Target, a nuclear transport factor 2 family protein from Oceanospirillaceae (possibly one domain of it): MNITQPLRTDIEGACIRLVLDAVHAVDQQIYRDFADCFSADGLLYRPGQSEPLRGPAAILDAYESRPASRMTRHICTNMRVDIHSVTSSTVYSYVQLYAKDLSDADSSSAPALKVGEFEDHCVCQNGRWLIAERKARFVM

Starting design, a 64-residue minibinder: QMTDEERRELLEELYREIKKAIEDVKEAFEEFKKSGGDKESREALNDAIRQLQYLLRALARFLA

Modelled complex:
Amino acid sequence: MNITQPLRTDIEGACIRLVLDAVHAVDQQIYRDFADCFSADGLLYRPGQSEPLRGPAAILDAYESRPASRMTRHICTNMRVDIHSVTSSTVYSYVQLYAKDLSDADSSSAPALKVGEFEDHCVCQNGRWLIAERKARFVM
Amino acid sequence: QMTDEERRELLEELYREIKKAIEDVKEAFEEFKKSGGDKESREALNDAIRQLQYLLRALARFLA
């Protein structure tokens, strides 16, 4: 009798999808979709920055200022979901971030690679899973 | 594998969340009526309904 196994699978799938949708949106430069992955009071701690961006409006403003020539790909792997409740989970991800500015005169060079981690506290609000807090850091 | 106590605790959590979601729908519906159905109150009501729908779906998955 494993009545909760389908529920666990549903929550894990939704939270993993959320994290992947967020990196897809930012990598496609659809910054409104990226910002809207966060809850209204959601916090985004970027690597090397002590102050978080708070809420979708601040996140959108910060990311819209990026040059369109800067290309990124976030490759998220080894994802784990800790379920706290039917409305609260934490997703842990390894991230390989490849970045290159295509306007650079040395555009033939390999993209820069940084390896990091996301720790994403996710909540279900208004029938949607949203990132309430992302802690992003580089580890090598 | 979930123990009987863990199962009971999950049901209690679902009950609390559903009860809160029902109250949120009631409050949002009162605001919707008070505003004459303006856009903001309609969106808030729809949001509250979506949360209740999610929780009821989770309960149905638990009981299946």

The site comprised the target's N-terminal loop (Met1 to Thr4), the following helix (Pro6, Leu7, Asp10, Ile11) and a patch of strands and loops (Ser85 to Thr87, Cys124 to Gly127, Trp129). On the binder's first helix, Glu13 hydrogen-bonded to target Ser85 and Leu14 rested on target Val86. On its second helix, Asp47, Gln51 and Tyr54 met that patch, while Arg61 and Phe62 reached toward the target's N-terminal end.

All structures and changes in binding described here were computed, and none was checked by experiment. Each step was made on the best design so far, called the working design.

## Step 1

Under Gln1→Phe, predicted binding to the target was essentially unaffected. Glutamine at the binder's N-terminal tip had no stable contact, and phenylalanine only grazed target Asn2. A hydrogen bond also appeared between binder Glu17 and target Thr87, but the substitution was not kept.

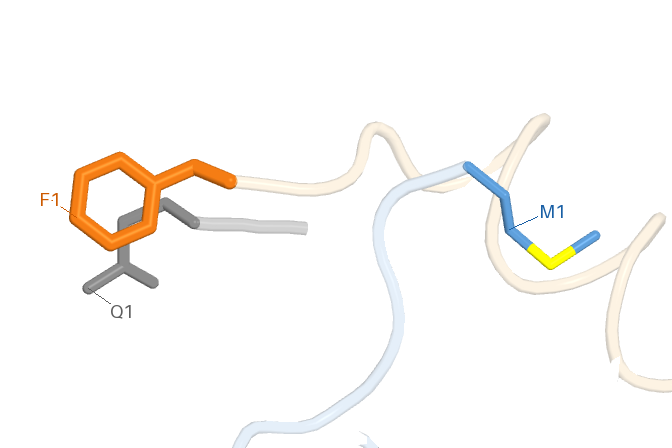
Gln1→Phe and target Met1, with the old side chain gray, the new one orange and the target blue. The close-ups each come from a single predicted structure, whose polar contacts are dashed; the description keeps to bonds found in a majority of the models.

## Step 2

Following Leu14→Val, predicted affinity stayed near that of the working design. Both side chains lay against target Val86 from the first helix, suggesting that a smaller aliphatic group could serve. Contacts gained elsewhere brought no net benefit, and Leu14 stayed.

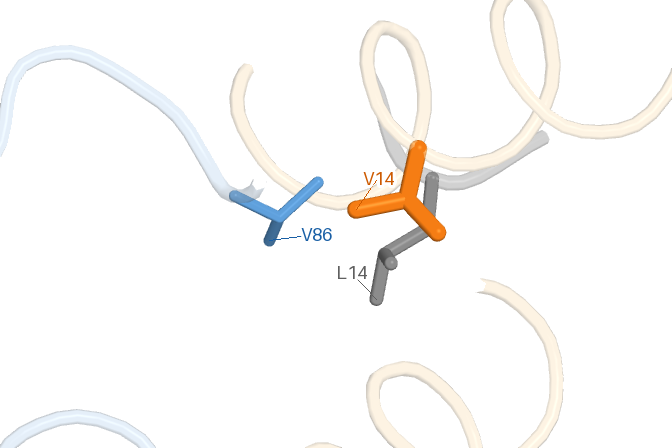
Leu14→Val beside target Val86.

## Step 3

The modelled effect of Gln51→Arg on target engagement was a large reduction. From the second helix, glutamine had hydrogen-bonded to the backbone of target Cys124, Asn126 and Gly127. With arginine the binder could not be placed reliably, perhaps because the long, charged side chain did not fit against this turn. Gln51 stayed.

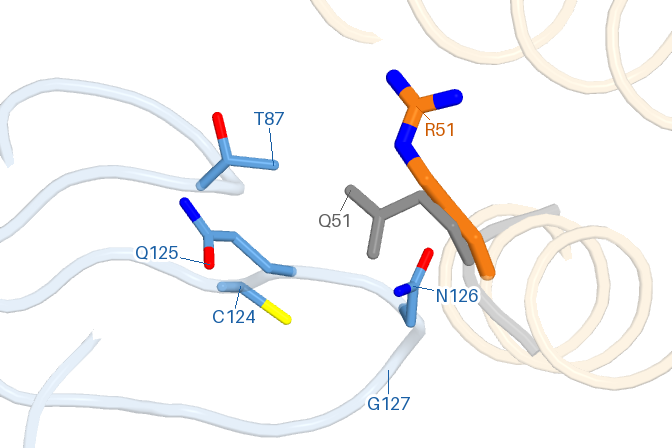
Gln51→Arg with target Thr87 and Cys124 to Gly127.

## Step 4

Under Met2→Ser, Asp47→Ile and Arg61→Asn, predicted binding was far worse, and no dependable complex emerged. Binder Met2 had brushed target Thr4, and binder Asp47 had rested on target Asn126. Binder Arg61 had covered target Pro6 and Leu7 and formed a salt bridge with target Asp10. Losing that bridge was a plausible cause, though not isolated. The set was dropped.

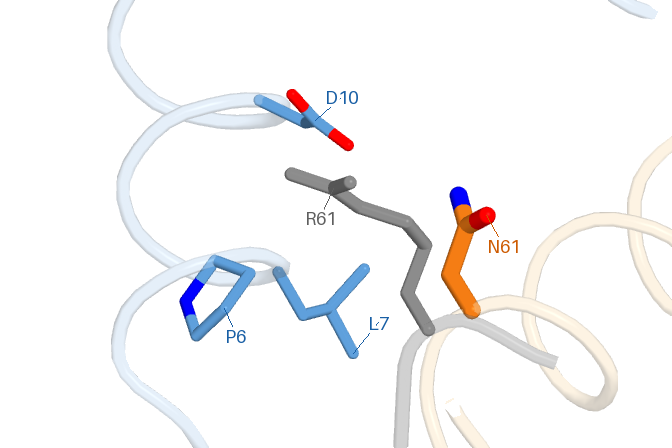
Arg61→Asn with target Pro6, Leu7 and Asp10.

## Step 5

Following Arg50→Thr, Gln51→Asn and Ala58→Phe, all in the second helix, computed affinity fell far below that of the working design, and the binder's placement became uncertain. Binder Arg50 had only skimmed target Asn126 and Gly127, as binder Ala58 had target Leu7. Asparagine may have been too short to replace Gln51, but blame could not be assigned. None was kept.

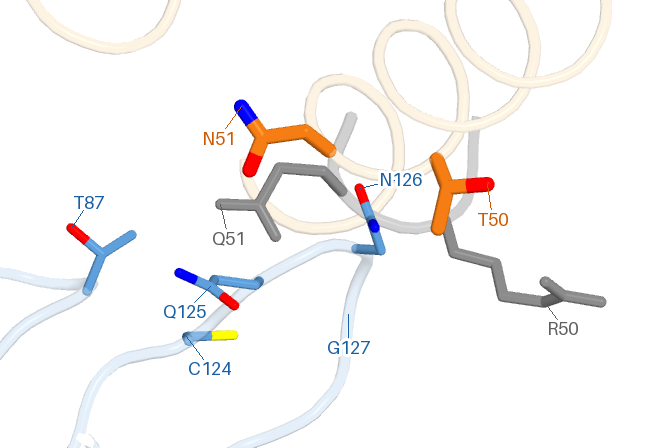
Gln51→Asn and Arg50→Thr with target Thr87 and Cys124 to Gly127.

## Step 6

Gln51→Tyr sharply reduced predicted target engagement and was discarded. No credible bound arrangement replaced the one in which glutamine met the target backbone. Together with the arginine result, this suggested limited room for a large side chain there.

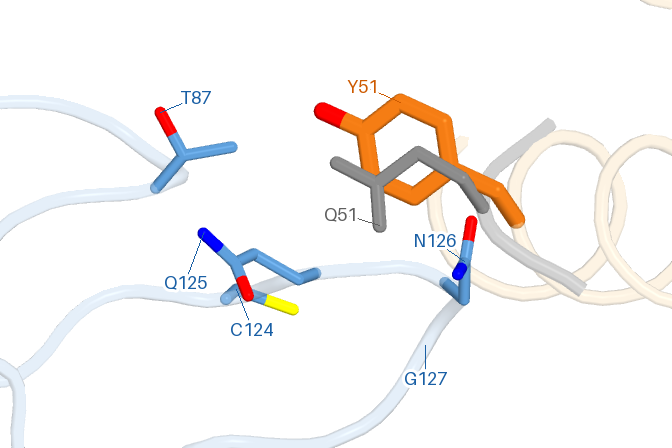
Gln51→Tyr with target Thr87 and Cys124 to Gly127.

## Step 7

Under Phe62→Val, predicted binding was better, and Val62 entered the working design. Near the end of the second helix, phenylalanine had pressed on target Thr4, whereas valine only lightly met target Thr4 and Leu7. The contacts did not explain the gain, although a smaller side chain may have let the helix settle more comfortably.

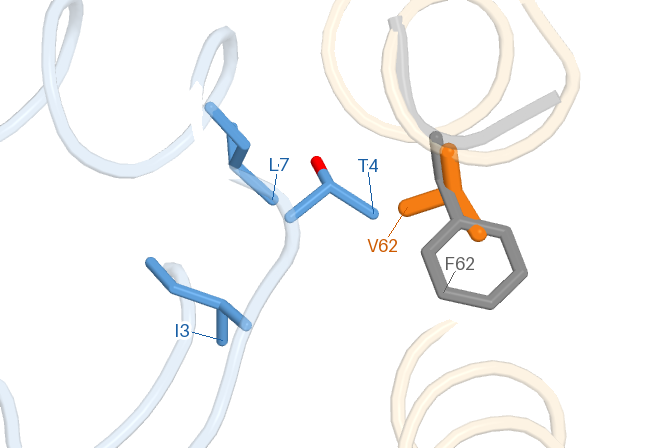
Phe62→Val with target Ile3, Thr4 and Leu7.

## Step 8

Following Glu6→Asp, predicted affinity was maintained. Either acidic side chain on the first helix lay against target Asn2 and hydrogen-bonded to it, so the extra methylene seemed unnecessary. Binder Gln51 lost its contact with target Gln125, and the working design was left unchanged.

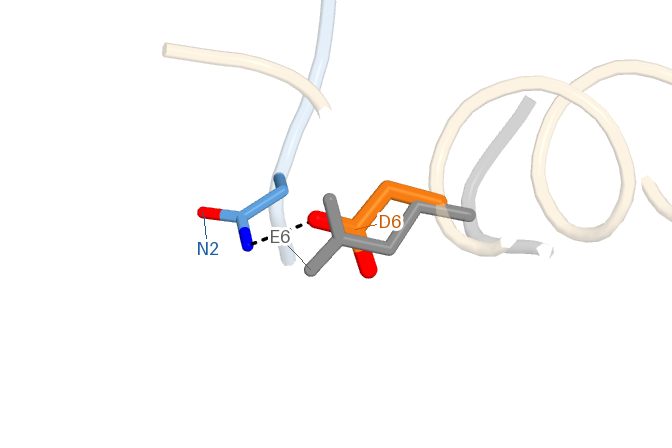
Glu6→Asp beside target Asn2.

## Step 9

Gln51→Arg, now on the design carrying Val62, again greatly reduced modelled engagement and was dropped. Glutamine had made its backbone hydrogen bonds and leaned on target Gln125, while arginine gave no trustworthy complex. The gain at binder position 62 did not rescue it.

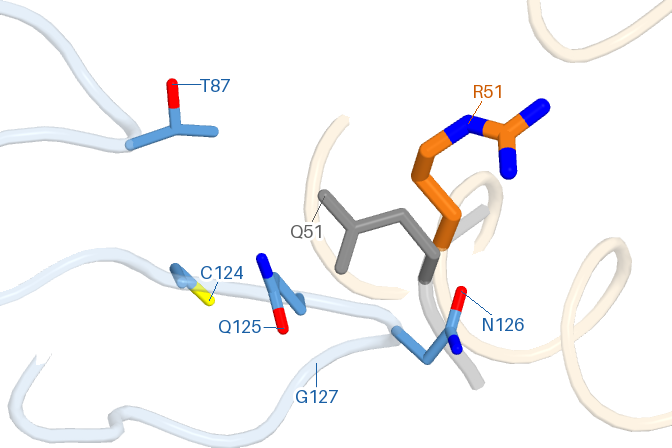
Gln51→Arg with target Thr87 and Cys124 to Gly127.

## Step 10

Under Ala58→Phe, predicted binding was worse. Alanine had sat against target Leu7, and the ring also reached target Ile11 and Val86, but binder Met2 lost contact with target Asn2. The added bulk may have wedged the partners apart despite its hydrophobic surroundings. Ala58 stayed.

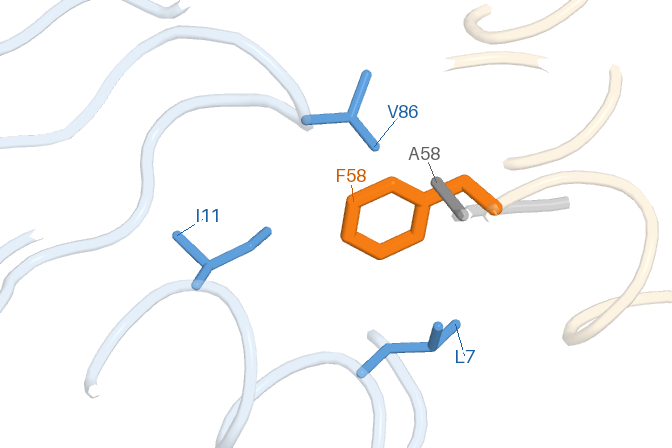
Ala58→Phe with target Leu7, Ile11 and Val86.

## Step 11

Following Asp47→Asn, computed affinity held near the level of the working design. The amide rested on target Asn126 as the similarly shaped carboxylate had, implying that negative charge mattered little here. Asp47 was retained.

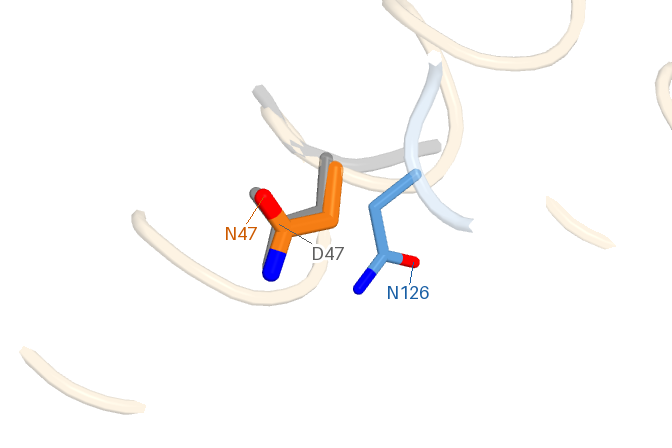
Asp47→Asn beside target Asn126.

## Step 12

The predicted effect of Asp47→Ser was reduced engagement, and it was not adopted. Serine still contacted target Asn126, so no lost partner explained the decline. Since asparagine had been tolerated, the smaller serine perhaps covered that residue less well.

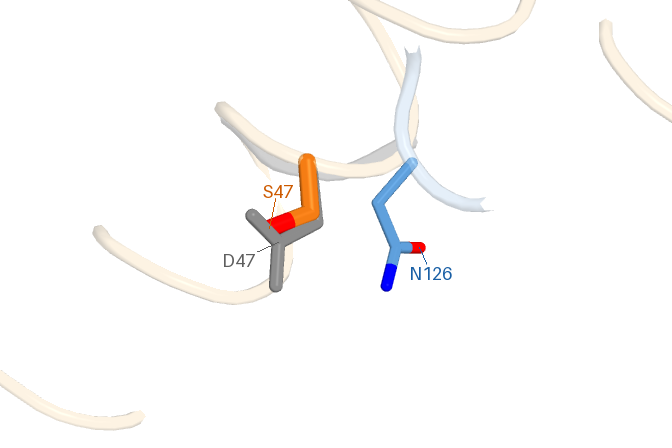
Asp47→Ser beside target Asn126.

## Step 13

Under Met2→Ile, predicted binding was better, and Ile2 was carried forward. Both residues lay along target Asn2, Ile3 and Thr4, and binder Arg61 lost contact with target Pro6, so the contacts offered no clear reason. The branched, less flexible isoleucine may have steadied the binder's N-terminal loop against the target's.

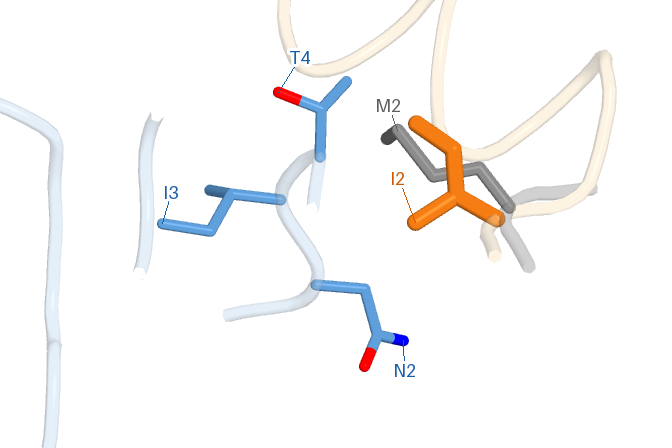
Met2→Ile with target Asn2, Ile3 and Thr4.

## Step 14

Following Thr3→Ser, Leu14→Val and Gln51→Met, predicted affinity was maintained. Binder position 3 stayed clear of the target, valine only grazed target Val86, and methionine exchanged glutamine's hydrogen bonds for packing against target Cys124 and Asn126. Binder Arg61 gained contacts with target Thr4, Pro6 and Asp10, while binder Glu13 stopped resting on target Ser85. Gains and losses may have cancelled, and the set was not kept.

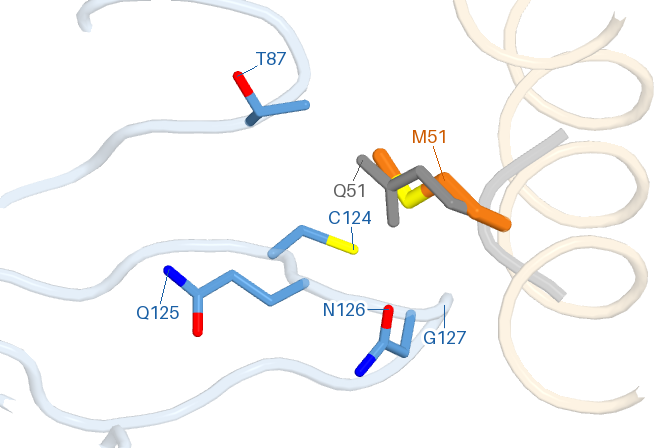
Gln51→Met with target Thr87 and Cys124 to Gly127.

## Step 15

Gln51→Met alone left modelled engagement comparable to the working design, which stayed as it was. Methionine lay on target Asn126, binder Arg61 again closed on target Pro6 and Asp10, and binder Glu13 again eased off target Ser85. Glutamine's hydrogen bonds thus appeared dispensable when the replacement was neutral, flexible and similar in length.

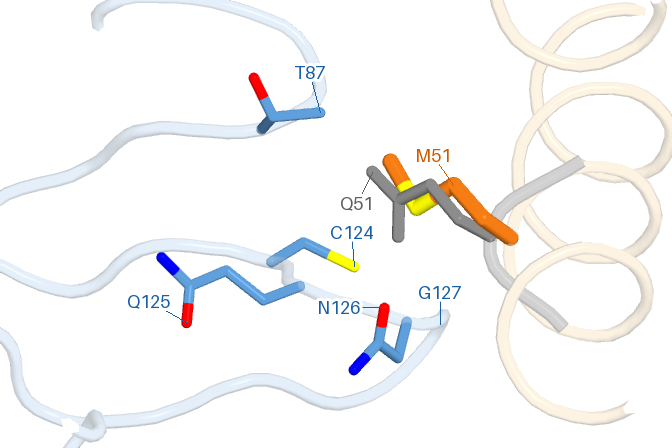
Gln51→Met with target Thr87 and Cys124 to Gly127.

## Step 16

Under Ile2→Val, Glu6→Ile and Leu55→Trp, predicted binding was far worse, with no reliable placement, and the set was discarded. Valine shortened the side chain facing target Asn2 to Thr4, and isoleucine could not supply glutamate's hydrogen bond to target Asn2. Tryptophan added bulk where leucine had just reached target Val86 and Thr87 from the second helix. Any of these could have contributed.

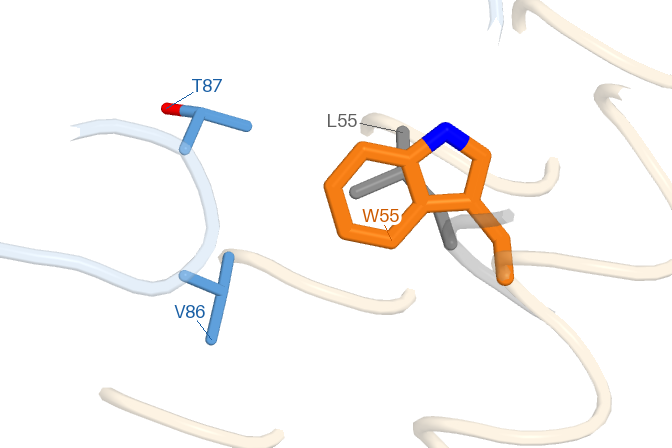
Leu55→Trp with target Val86 and Thr87.

## Step 17

Following Ile2→Arg, Leu10→Val and Arg61→Tyr, computed affinity decreased greatly, and none was kept. Binder position 2 let go of target Asn2 to Thr4, and position 10, on the first helix, lost target Met1 and Ile3. Tyrosine lay over target Pro6 and Leu7 but offered target Asp10 a hydrogen bond in place of a salt bridge. Lost packing and lost charge pairing could not be separated.

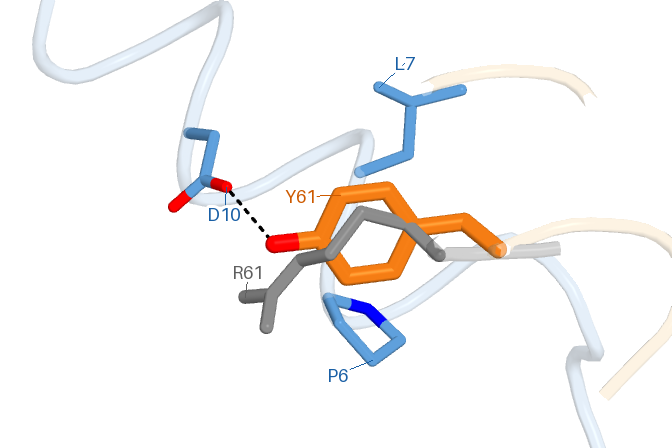
Arg61→Tyr with target Pro6, Leu7 and Asp10.

## Step 18

Together, Tyr15→Leu, Gln51→Met and Ala64→Gln improved predicted engagement, and all joined the working design. Binder position 15 had no lasting contact before or after, methionine rested on target Asn126, and the new C-terminal glutamine brushed target Pro6. Binder Arg61 gained packing with target Pro6 and Asp10, while binder Glu13 lost contacts with target Ser85 and Val86. Methionine alone had been neutral, so the gain presumably required one or both of its companions.

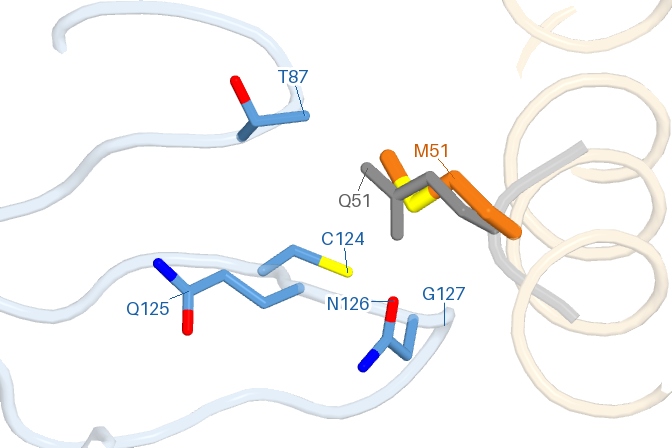
Gln51→Met with target Thr87 and Cys124 to Gly127.

## Step 19

Under Glu6→Asp, Glu17→Leu and Leu63→Lys, predicted binding was better, and all were kept. Aspartate preserved the contacts with target Asn2, as in its earlier neutral step. Binder Leu17 lightly met target Val86, where glutamate had made no stable contact, and binder position 63 remained off the interface. Nonpolar surface near the target or a charge facing solvent may have helped, but neither was isolated.

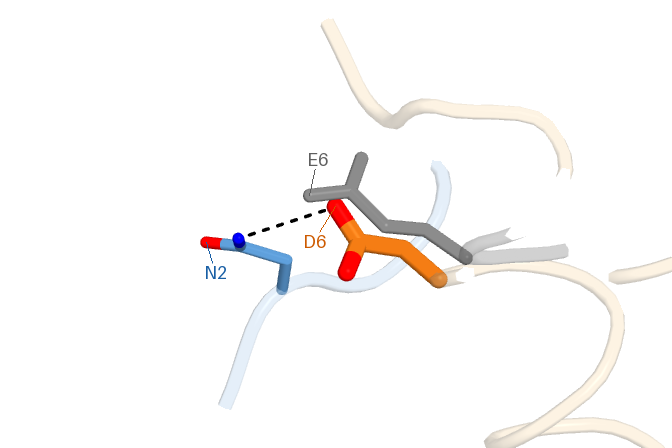
Glu6→Asp beside target Asn2.

## Final design

The design from step 19 was the best overall and was predicted to bind far better than the start, with a confidently modelled interface. It carried Met2→Ile, Glu6→Asp, Tyr15→Leu, Glu17→Leu, Gln51→Met, Phe62→Val, Leu63→Lys and Ala64→Gln.

Final sequence: QITDEDRRELLEELLRLIKKAIEDVKEAFEEFKKSGGDKESREALNDAIRMLQYLLRALARVKQ

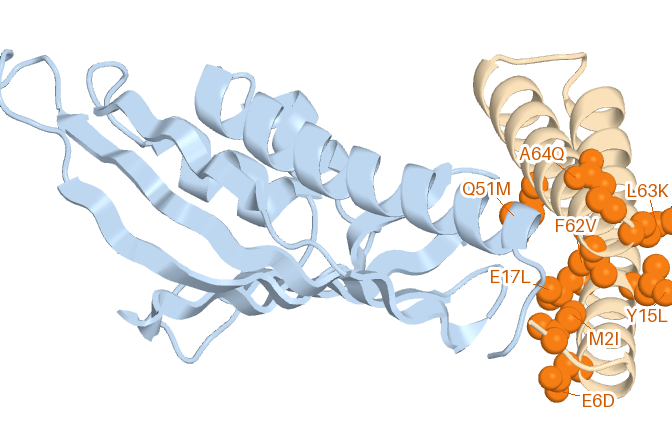
The final complex, with the target pale blue, the binder pale orange and side chains that differ from the start as orange spheres.

Along the target's N-terminal loop and helix, the predictions favored a binder with isoleucine at position 2, either acidic residue at 6, and modest side chains at 58 and 62, where alanine and valine each outdid phenylalanine. Binder Leu10 covered target Met1, Ile3 and Leu7, binder Glu13 lay on target Met1, and binder Arg61 paired with target Asp10. Leu10 and Arg61 looked worth preserving, though each was replaced only alongside other residues.

At the strand and loop patch, the predictions accepted leucine or valine at binder position 14 against target Val86. Facing target Asn126, they favored aspartate or asparagine at binder position 47 and glutamine or methionine at 51. Binder Tyr54, never varied, hydrogen-bonded to the backbone of target Val86 and lay against target Cys124 and Trp129. The predictions argued against arginine or tyrosine at 51, serine at 47, and combined substitutions that stripped contacts from the target's N-terminal end.